The binder covered a patch of the carrier domain of the highly reducing polyketide synthase ATEG_07659 from Aspergillus terreus, where hydrophobic side chains on the helices lay beside charged and polar ones. The starting design, a 71-residue minibinder, met this surface with one helix and several strands. All structures and changes in binding described here were computed by a model, and none was measured.

The target sequence was AAARCVGDAIATKLADIFMVPVDDIDLSKPPSAYGVDSLVAVELRNMLVLQAACDVSIFSILQSASLAALALDVVAKS

The starting binder sequence was SPEVVPTTTVNLSEEEARRLVRTLTEDARQRGMTVEIDVFEENGQTVVVLDIEDPESGNRYHITIRLRPPQ

This is the structural model for those sequences.
Amino acid sequence: AAARCVGDAIATKLADIFMVPVDDIDLSKPPSAYGVDSLVAVELRNMLVLQAACDVSIFSILQSASLAALALDVVAKS
Amino acid sequence: SPEVVPTTTVNLSEEEARRLVRTLTEDARQRGMTVEIDVFEENGQTVVVLDIEDPESGNRYHITIRLRPPQ
């Protein structure tokens, strides 16, 4: 349940950043599939800190195998 | 096993690039990672490369930042 909530928040943020429908965000894909670079990773980290009280590094975001894996990592660190 | 993660960010102003480099450097150092920075010119554009290594995992992050080309 917590991981689904975090995954939905990540998908919503990416959809907003890249101006695409949220349904186009597939959580099984890595952040790089959507063009997440270091600048976008900073934006994601800022959202996660504010909304999930999570100590996730920018580098963990960049290396995530999938957005779903990132969500699990966030839950583990929140 | 350690991995190498490359990223490239393009079209930043000097101010935006400085802010991003500072944010990345601060986050890396807060977590005990090493940071090496190289700045050079390529085709008239300033390029910043950060080479960041996590000593616990051995993972490396090669972050390239290209400043907005001159108009």

In the starting complex, binder Leu24, Ala28, Met33, Ile52 and Tyr61 gathered around target Phe59. On the binder helix, Asp27 and Arg31 formed salt bridges with target Arg45 and Asp55, respectively. Every variant was a set of binder substitutions made on the running best and compared with it.

When Glu3Pro, Thr8Val, Arg31His and Tyr61Phe were made, predicted binding stayed about level. His31 replaced the salt bridge to target Asp55 with a hydrogen bond and removed a positive charge near target Arg45. On the fourth strand, Phe61 gave up a hydrogen bond to target Gln63 but reached Leu62. These exchanges may have balanced, while positions 3 and 8 were peripheral.

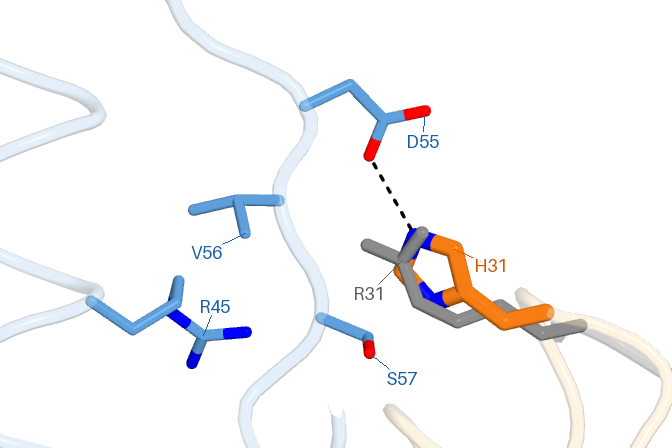
Arg31His is shown with the old side chain in gray, the new in orange, and target Arg45, Asp55 and Ser57 in blue. These views use one predicted model apiece and draw its polar contacts as dashes; the description keeps to bonds found in a majority of the models.

The model indicated that Arg31Lys with Met33Ile greatly weakened the interface. No reliable complex emerged, so the new contacts were unknown. Lysine kept the positive charge but had less reach toward target Asp55, and branched isoleucine may have fitted against target Phe59 less readily than the flexible loop methionine.

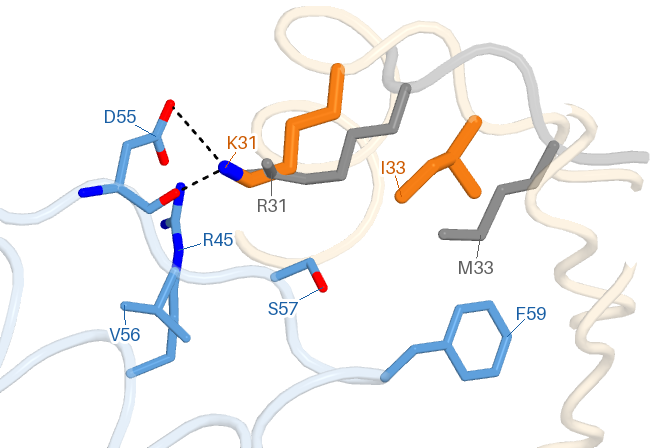
Arg31Lys and Met33Ile are shown with target Arg45, Asp55 and Phe59.

Glu3Asp, Leu12Phe, Arg31Trp and Tyr61Leu were computed to be a severe setback, leaving the binder's placement uncertain. The variant removed both the salt bridge to target Asp55 and the ring lying against target Phe59 and Gln63. Either loss, or the added bulk at 12 and 31, could have been responsible.

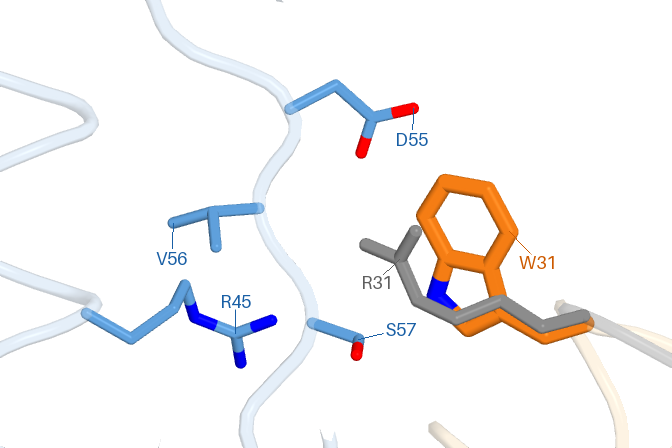
Arg31Trp, laid onto the earlier design's pose, is shown with target Arg45, Asp55 and Ser57.

Arg31Phe with Tyr61Phe rendered the binder about as adhesive as before in the prediction. Phe31 rested on target Asp55, Val56 and Ser57, binder Gln30 gained a hydrogen bond to Asp55, and Phe61 again reached target Leu62. The salt bridge from position 31 thus appeared replaceable, although the starting design remained the running best.

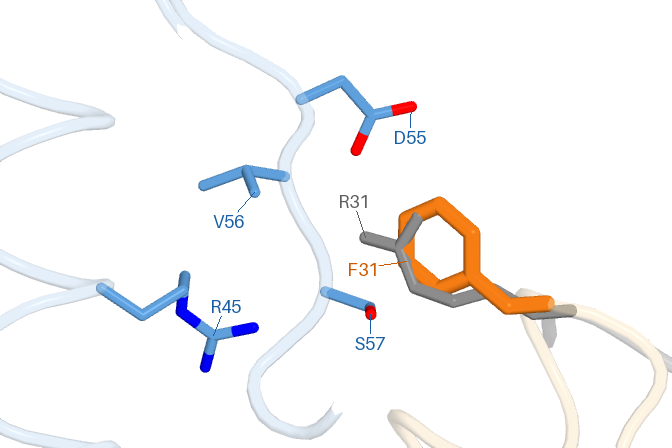
Arg31Phe is shown with target Arg45, Asp55, Val56 and Ser57.

With Asp27Glu and Arg31Gln, predicted binding fell. Glu27 preserved the salt bridge to target Arg45 and the hydrogen bond to the backbone of target Ile58. Gln31, however, only grazed the target, offering neither a salt bridge nor a ring's packing. This was the more visible loss, though a cost from the longer acid could not be excluded.

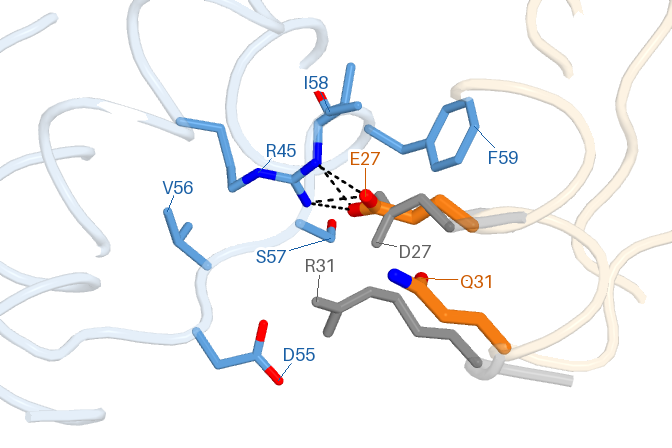
Asp27Glu and Arg31Gln are shown with target Arg45, Asp55, Ser57 and Ile58.

According to the model, Val5Ile with Ile63Pro badly undermined the interface, and no dependable arrangement was found. Binder Val5 had lain against target Leu62 and Gln63, whereas binder Ile63 had made only glancing contact. Proline lacks a backbone amide hydrogen and may have disrupted the fourth strand.

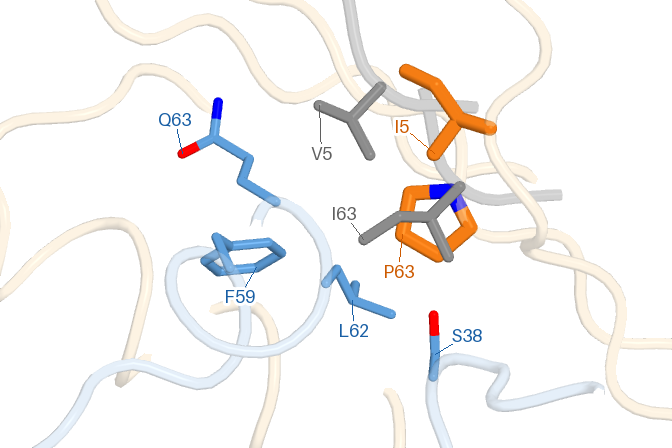
Ile63Pro and Val5Ile are shown with target Ser38, Phe59, Leu62 and Gln63.

On calculation, Glu3Phe, Leu24Ala, Arg31Glu and Tyr61Leu looked like a major step backward, with no credible binding mode. Alanine removed most of a helix side chain that had covered target Ser38, Ile58 and Phe59. Glu31 would also have placed a negative charge beside target Asp55, and position 61 again lost its ring.

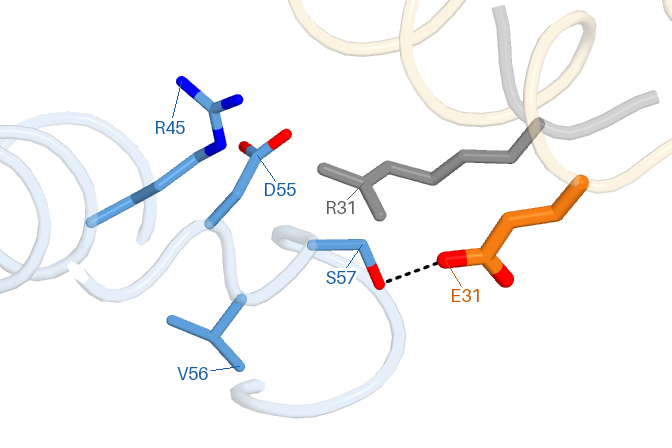
Arg31Glu is shown with target Arg45, Asp55 and Ser57.

Thr8Phe, Leu24Ser, Asp27Trp and Tyr61Met left the binder far less adhesive in the model, which could not place it with confidence. Serine put a small polar group at the hydrophobic center, and tryptophan could not reproduce the salt bridge to target Arg45. Both were plausible causes.

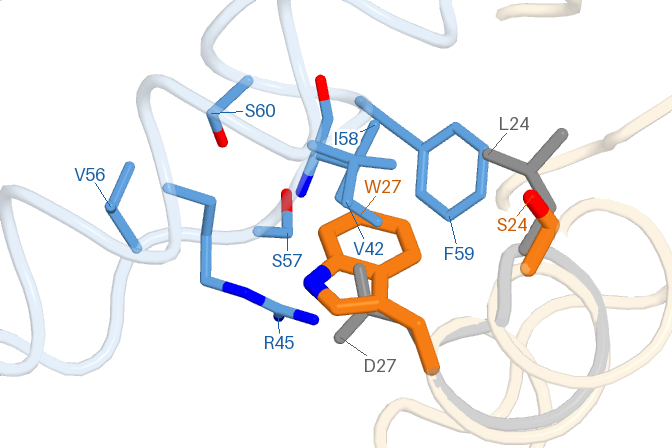
Asp27Trp and Leu24Ser, laid onto the earlier design's pose, are shown with target Arg45, Ile58 and Phe59.

When Gln30Arg and Tyr61Phe were introduced, predicted binding rose. Position 30 on the helix, previously without steady contact, now formed a salt bridge with target Asp55 despite lying near target Arg45. Phe61 packed against target Phe59, Leu62 and Gln63. Since Phe61 had also appeared in two neutral variants, the new salt bridge was the likelier contributor, although it was never tested alone. This variant became the running best.

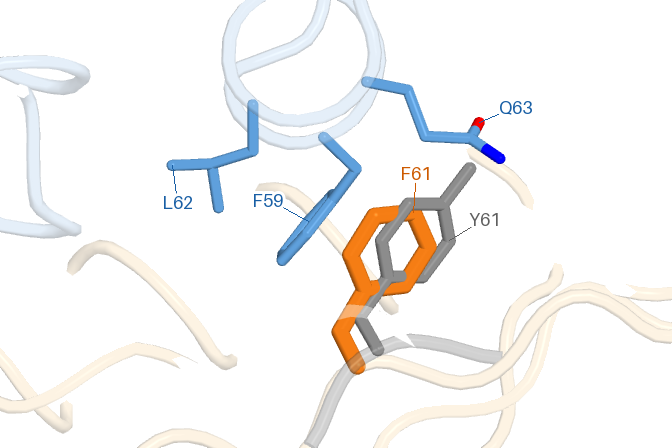
Tyr61Phe is shown with target Phe59, Leu62 and Gln63.

The model found that Val5His, Thr8His, Asp27Met and Ala28Tyr sharply weakened the interface, yielding no trustworthy complex. Methionine removed the acid that had engaged target Arg45 and the Ile58 backbone. Tyrosine may also have crowded target Phe59, which had sat against the small alanine.

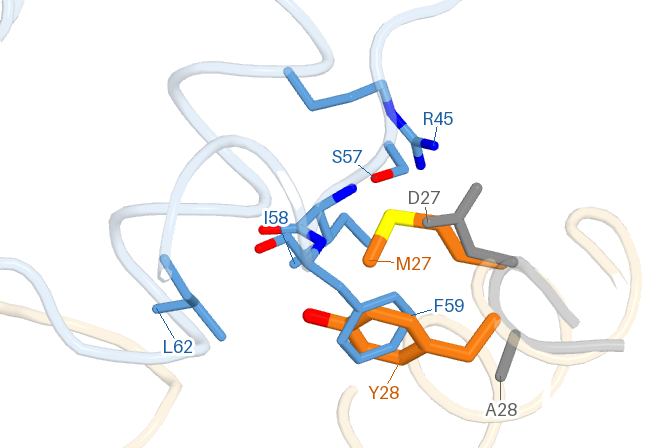
Asp27Met and Ala28Tyr, laid onto the earlier design's pose, are shown with target Arg45, Ile58 and Phe59.

Thr23Val, Arg31Phe, Ser57Thr and Arg60Leu were computed to be an improvement. Val23 retained the contact with target Val42, now as a fully nonpolar partner, and Phe31 lay on target Asp55 and Ser57. Binder positions 57 and 60 had no steady contact. Phe31 had earlier belonged to a neutral variant, but here Arg30 held the salt bridge, so the ring may have relieved a crowding of positive charge near target Arg45 at little cost. All four substitutions were carried forward.

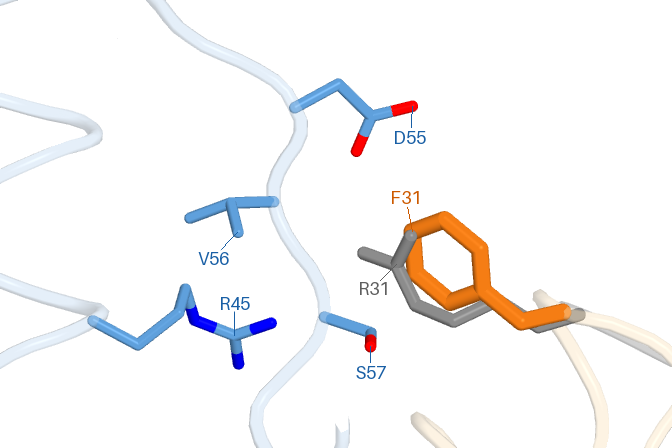
Arg31Phe is shown with target Arg45, Asp55, Val56 and Ser57.

Leu20Ala, Arg30Trp, Phe31Tyr and Asn59Gly made the binder much less adhesive in the prediction, and its position was unresolved. The variant removed the salt bridge to target Asp55, the leucine resting on target Leu39 and the asparagine bonded to target Gln63. These losses could not be separated.

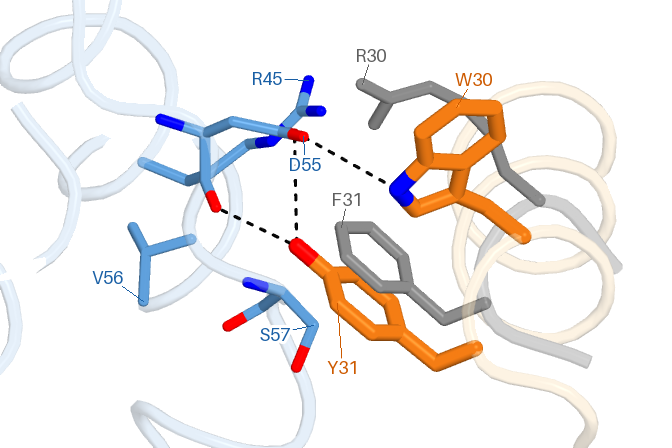
Phe31Tyr and Arg30Trp are shown with target Arg45, Asp55 and Ser57.

With Leu20Lys, Ala28Gly, Ile52Met and Asn59Ala, predicted binding dropped steeply and no reliable complex remained. Lysine brought a charge toward hydrophobic target Leu39, and alanine could not hydrogen bond to target Gln63. The other two substitutions altered the cradle around target Phe59, with glycine possibly loosening the helix too.

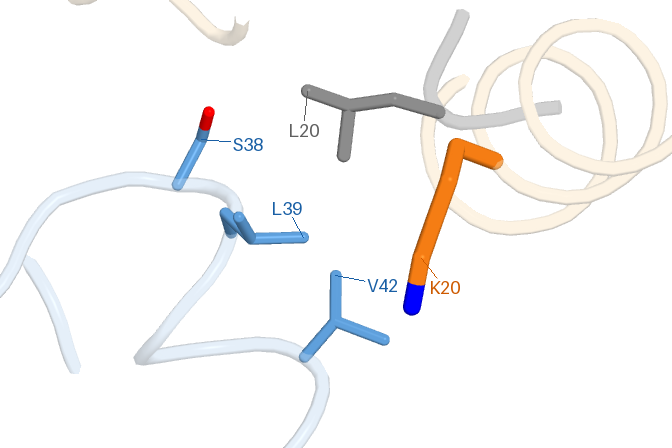
Leu20Lys is shown with target Ser38, Leu39 and Val42.

The model indicated that Thr9Arg with Leu20His weakened the interface. His20 kept contact with target Leu39 and added a hydrogen bond to Ser38. On the first strand, however, Arg9 lost the threonine's hydrogen bonds to target Asp37 and Ser38, and contacts shifted from binder residue 7 to residues 8, 10 and 12. The cost seemed more likely to lie in this strand.

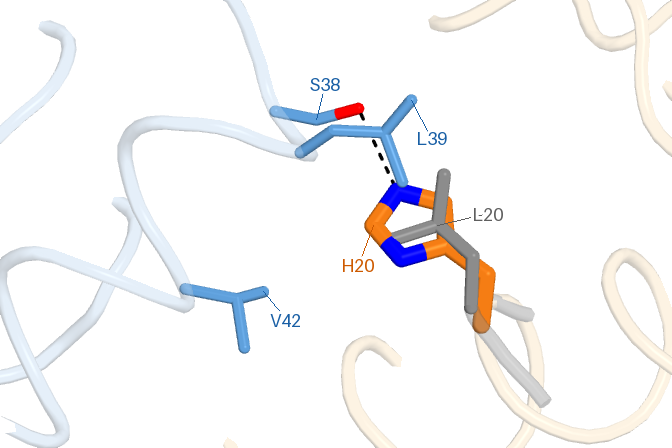
Leu20His is shown with target Ser38, Leu39 and Val42.

Leu20Val, Arg30Lys, Met33Trp and Phe61Leu were calculated to be a large setback, without a convincing bound structure. Three substitutions shortened or slimmed side chains that had reached target Leu39, Asp55 and Leu62, while tryptophan added bulk beside target Phe59. Preserving charge or hydrophobicity apparently did not ensure a fit.

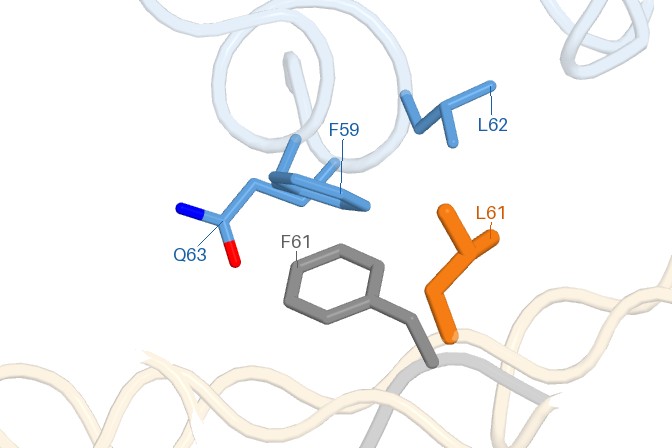
Phe61Leu, laid onto the earlier design's pose, is shown with target Phe59, Leu62 and Gln63.

Val4Arg, Pro6Ile, Leu20His and Thr25Val rendered the binder more adhesive in the model. Two formerly idle positions engaged target Gln63, with Arg4 hydrogen bonding to its backbone and Ile6 packing against it. His20 again bonded to target Ser38, while Val25 stayed off the target. First-strand contacts moved from binder residues 5 and 7 to residues 8 and 10. Because His20 had made the same contacts in a weaker variant, its value probably depended on the accompanying changes. This variant became the running best.

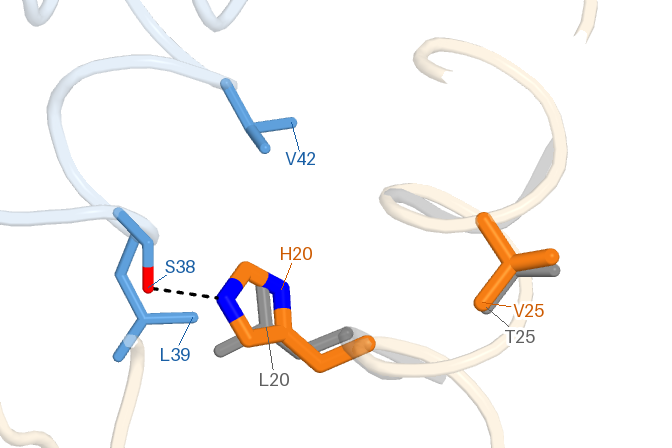
Leu20His and Thr25Val are shown with target Ser38, Leu39 and Val42.

When Arg4Val, Val10Pro, Arg30Gln and Phe61Tyr were made, predicted binding declined. Val4 lost the bond to the target Gln63 backbone, and Pro10 no longer touched target Asp37 and Leu39. Gln30 reduced the salt bridge with target Asp55 to a hydrogen bond. Tyr61 regained its bond to Gln63 but lost target Leu62. The decline could have reflected several of these changes together.

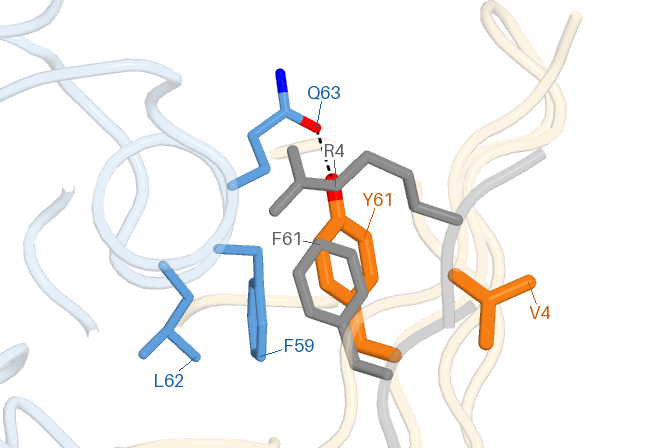
Phe61Tyr and Arg4Val are shown with target Phe59, Leu62 and Gln63.

According to the model, Arg4Ser, Val10Arg, Val23Phe and Asp27Arg severely weakened the interface, leaving no well-defined complex. Arg27 would have faced target Arg45 with a like charge in place of a salt bridge. The larger residues at 10 and 23 may also have fitted poorly against target Leu39 and Val42.

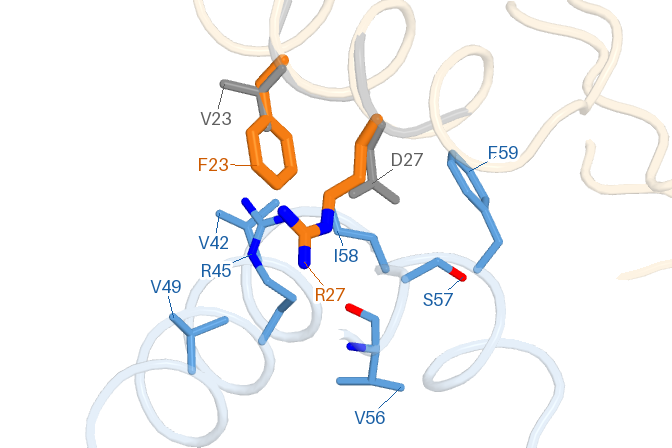
Asp27Arg and Val23Phe, laid onto the earlier design's pose, are shown with target Val42, Arg45 and Ile58.

Phe61Leu with Ile63Asn was computed to be a step backward. Leu61 still touched target Phe59 and Leu62 but lost Gln63, and Asn63 merely brushed target Ser38. Binder Leu24, Asp27 and Ala28 all lost contact with Phe59, suggesting that the two fourth-strand residues had helped seat that ring against the helix.

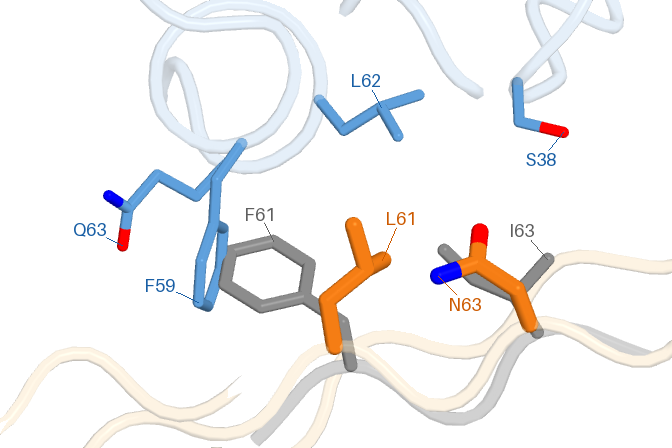
Phe61Leu and Ile63Asn are shown with target Ser38, Phe59, Leu62 and Gln63.

The best design overall carried Val4Arg, Pro6Ile, Leu20His, Thr23Val, Thr25Val, Gln30Arg, Arg31Phe, Ser57Thr, Arg60Leu and Tyr61Phe. It had a confidently modelled interface and was predicted to bind far better than the starting design.

Its sequence was SPERVITTTVNLSEEEARRHVRVLVEDARRFGMTVEIDVFEENGQTVVVLDIEDPETGNLFHITIRLRPPQ

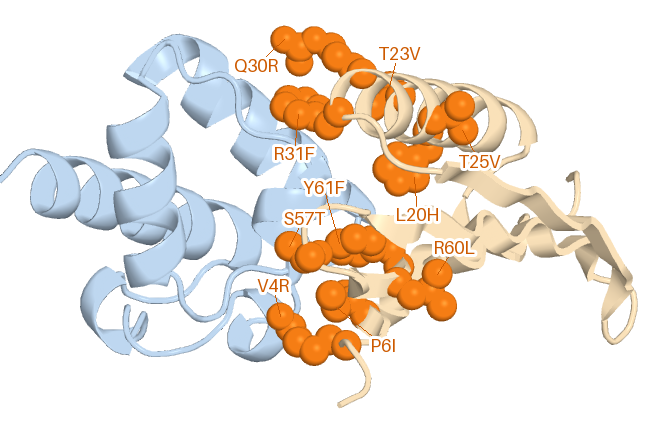
The final complex is shown with the target in pale blue, the binder in pale orange and the side chains that differ from the start as orange spheres.

Taken together, the predictions favored a hydrophobic cradle for target Phe59, built from binder Leu24, a small Ala28, Met33, Ile52 and an aromatic ring at 61. Beside it they favored Asp27 against target Arg45 and the Ile58 backbone, Arg30 against target Asp55, and Phe31 over target residues 55 to 57. Target Gln63 was best served by polar partners at binder positions 4, 54, 57 and 59, with packing from Ile6. Modest nonpolar side chains at 10, 12 and 23 covered target Leu39 and Val42, and His20 supplied a hydrogen bond to Ser38. Although substitutions were always tested in groups, the predictions argued against removing the acid at 27, shrinking Leu24, replacing the ring at 61 with a nonaromatic chain, adding bulk at 28 or 33, and introducing proline into the contacting strands.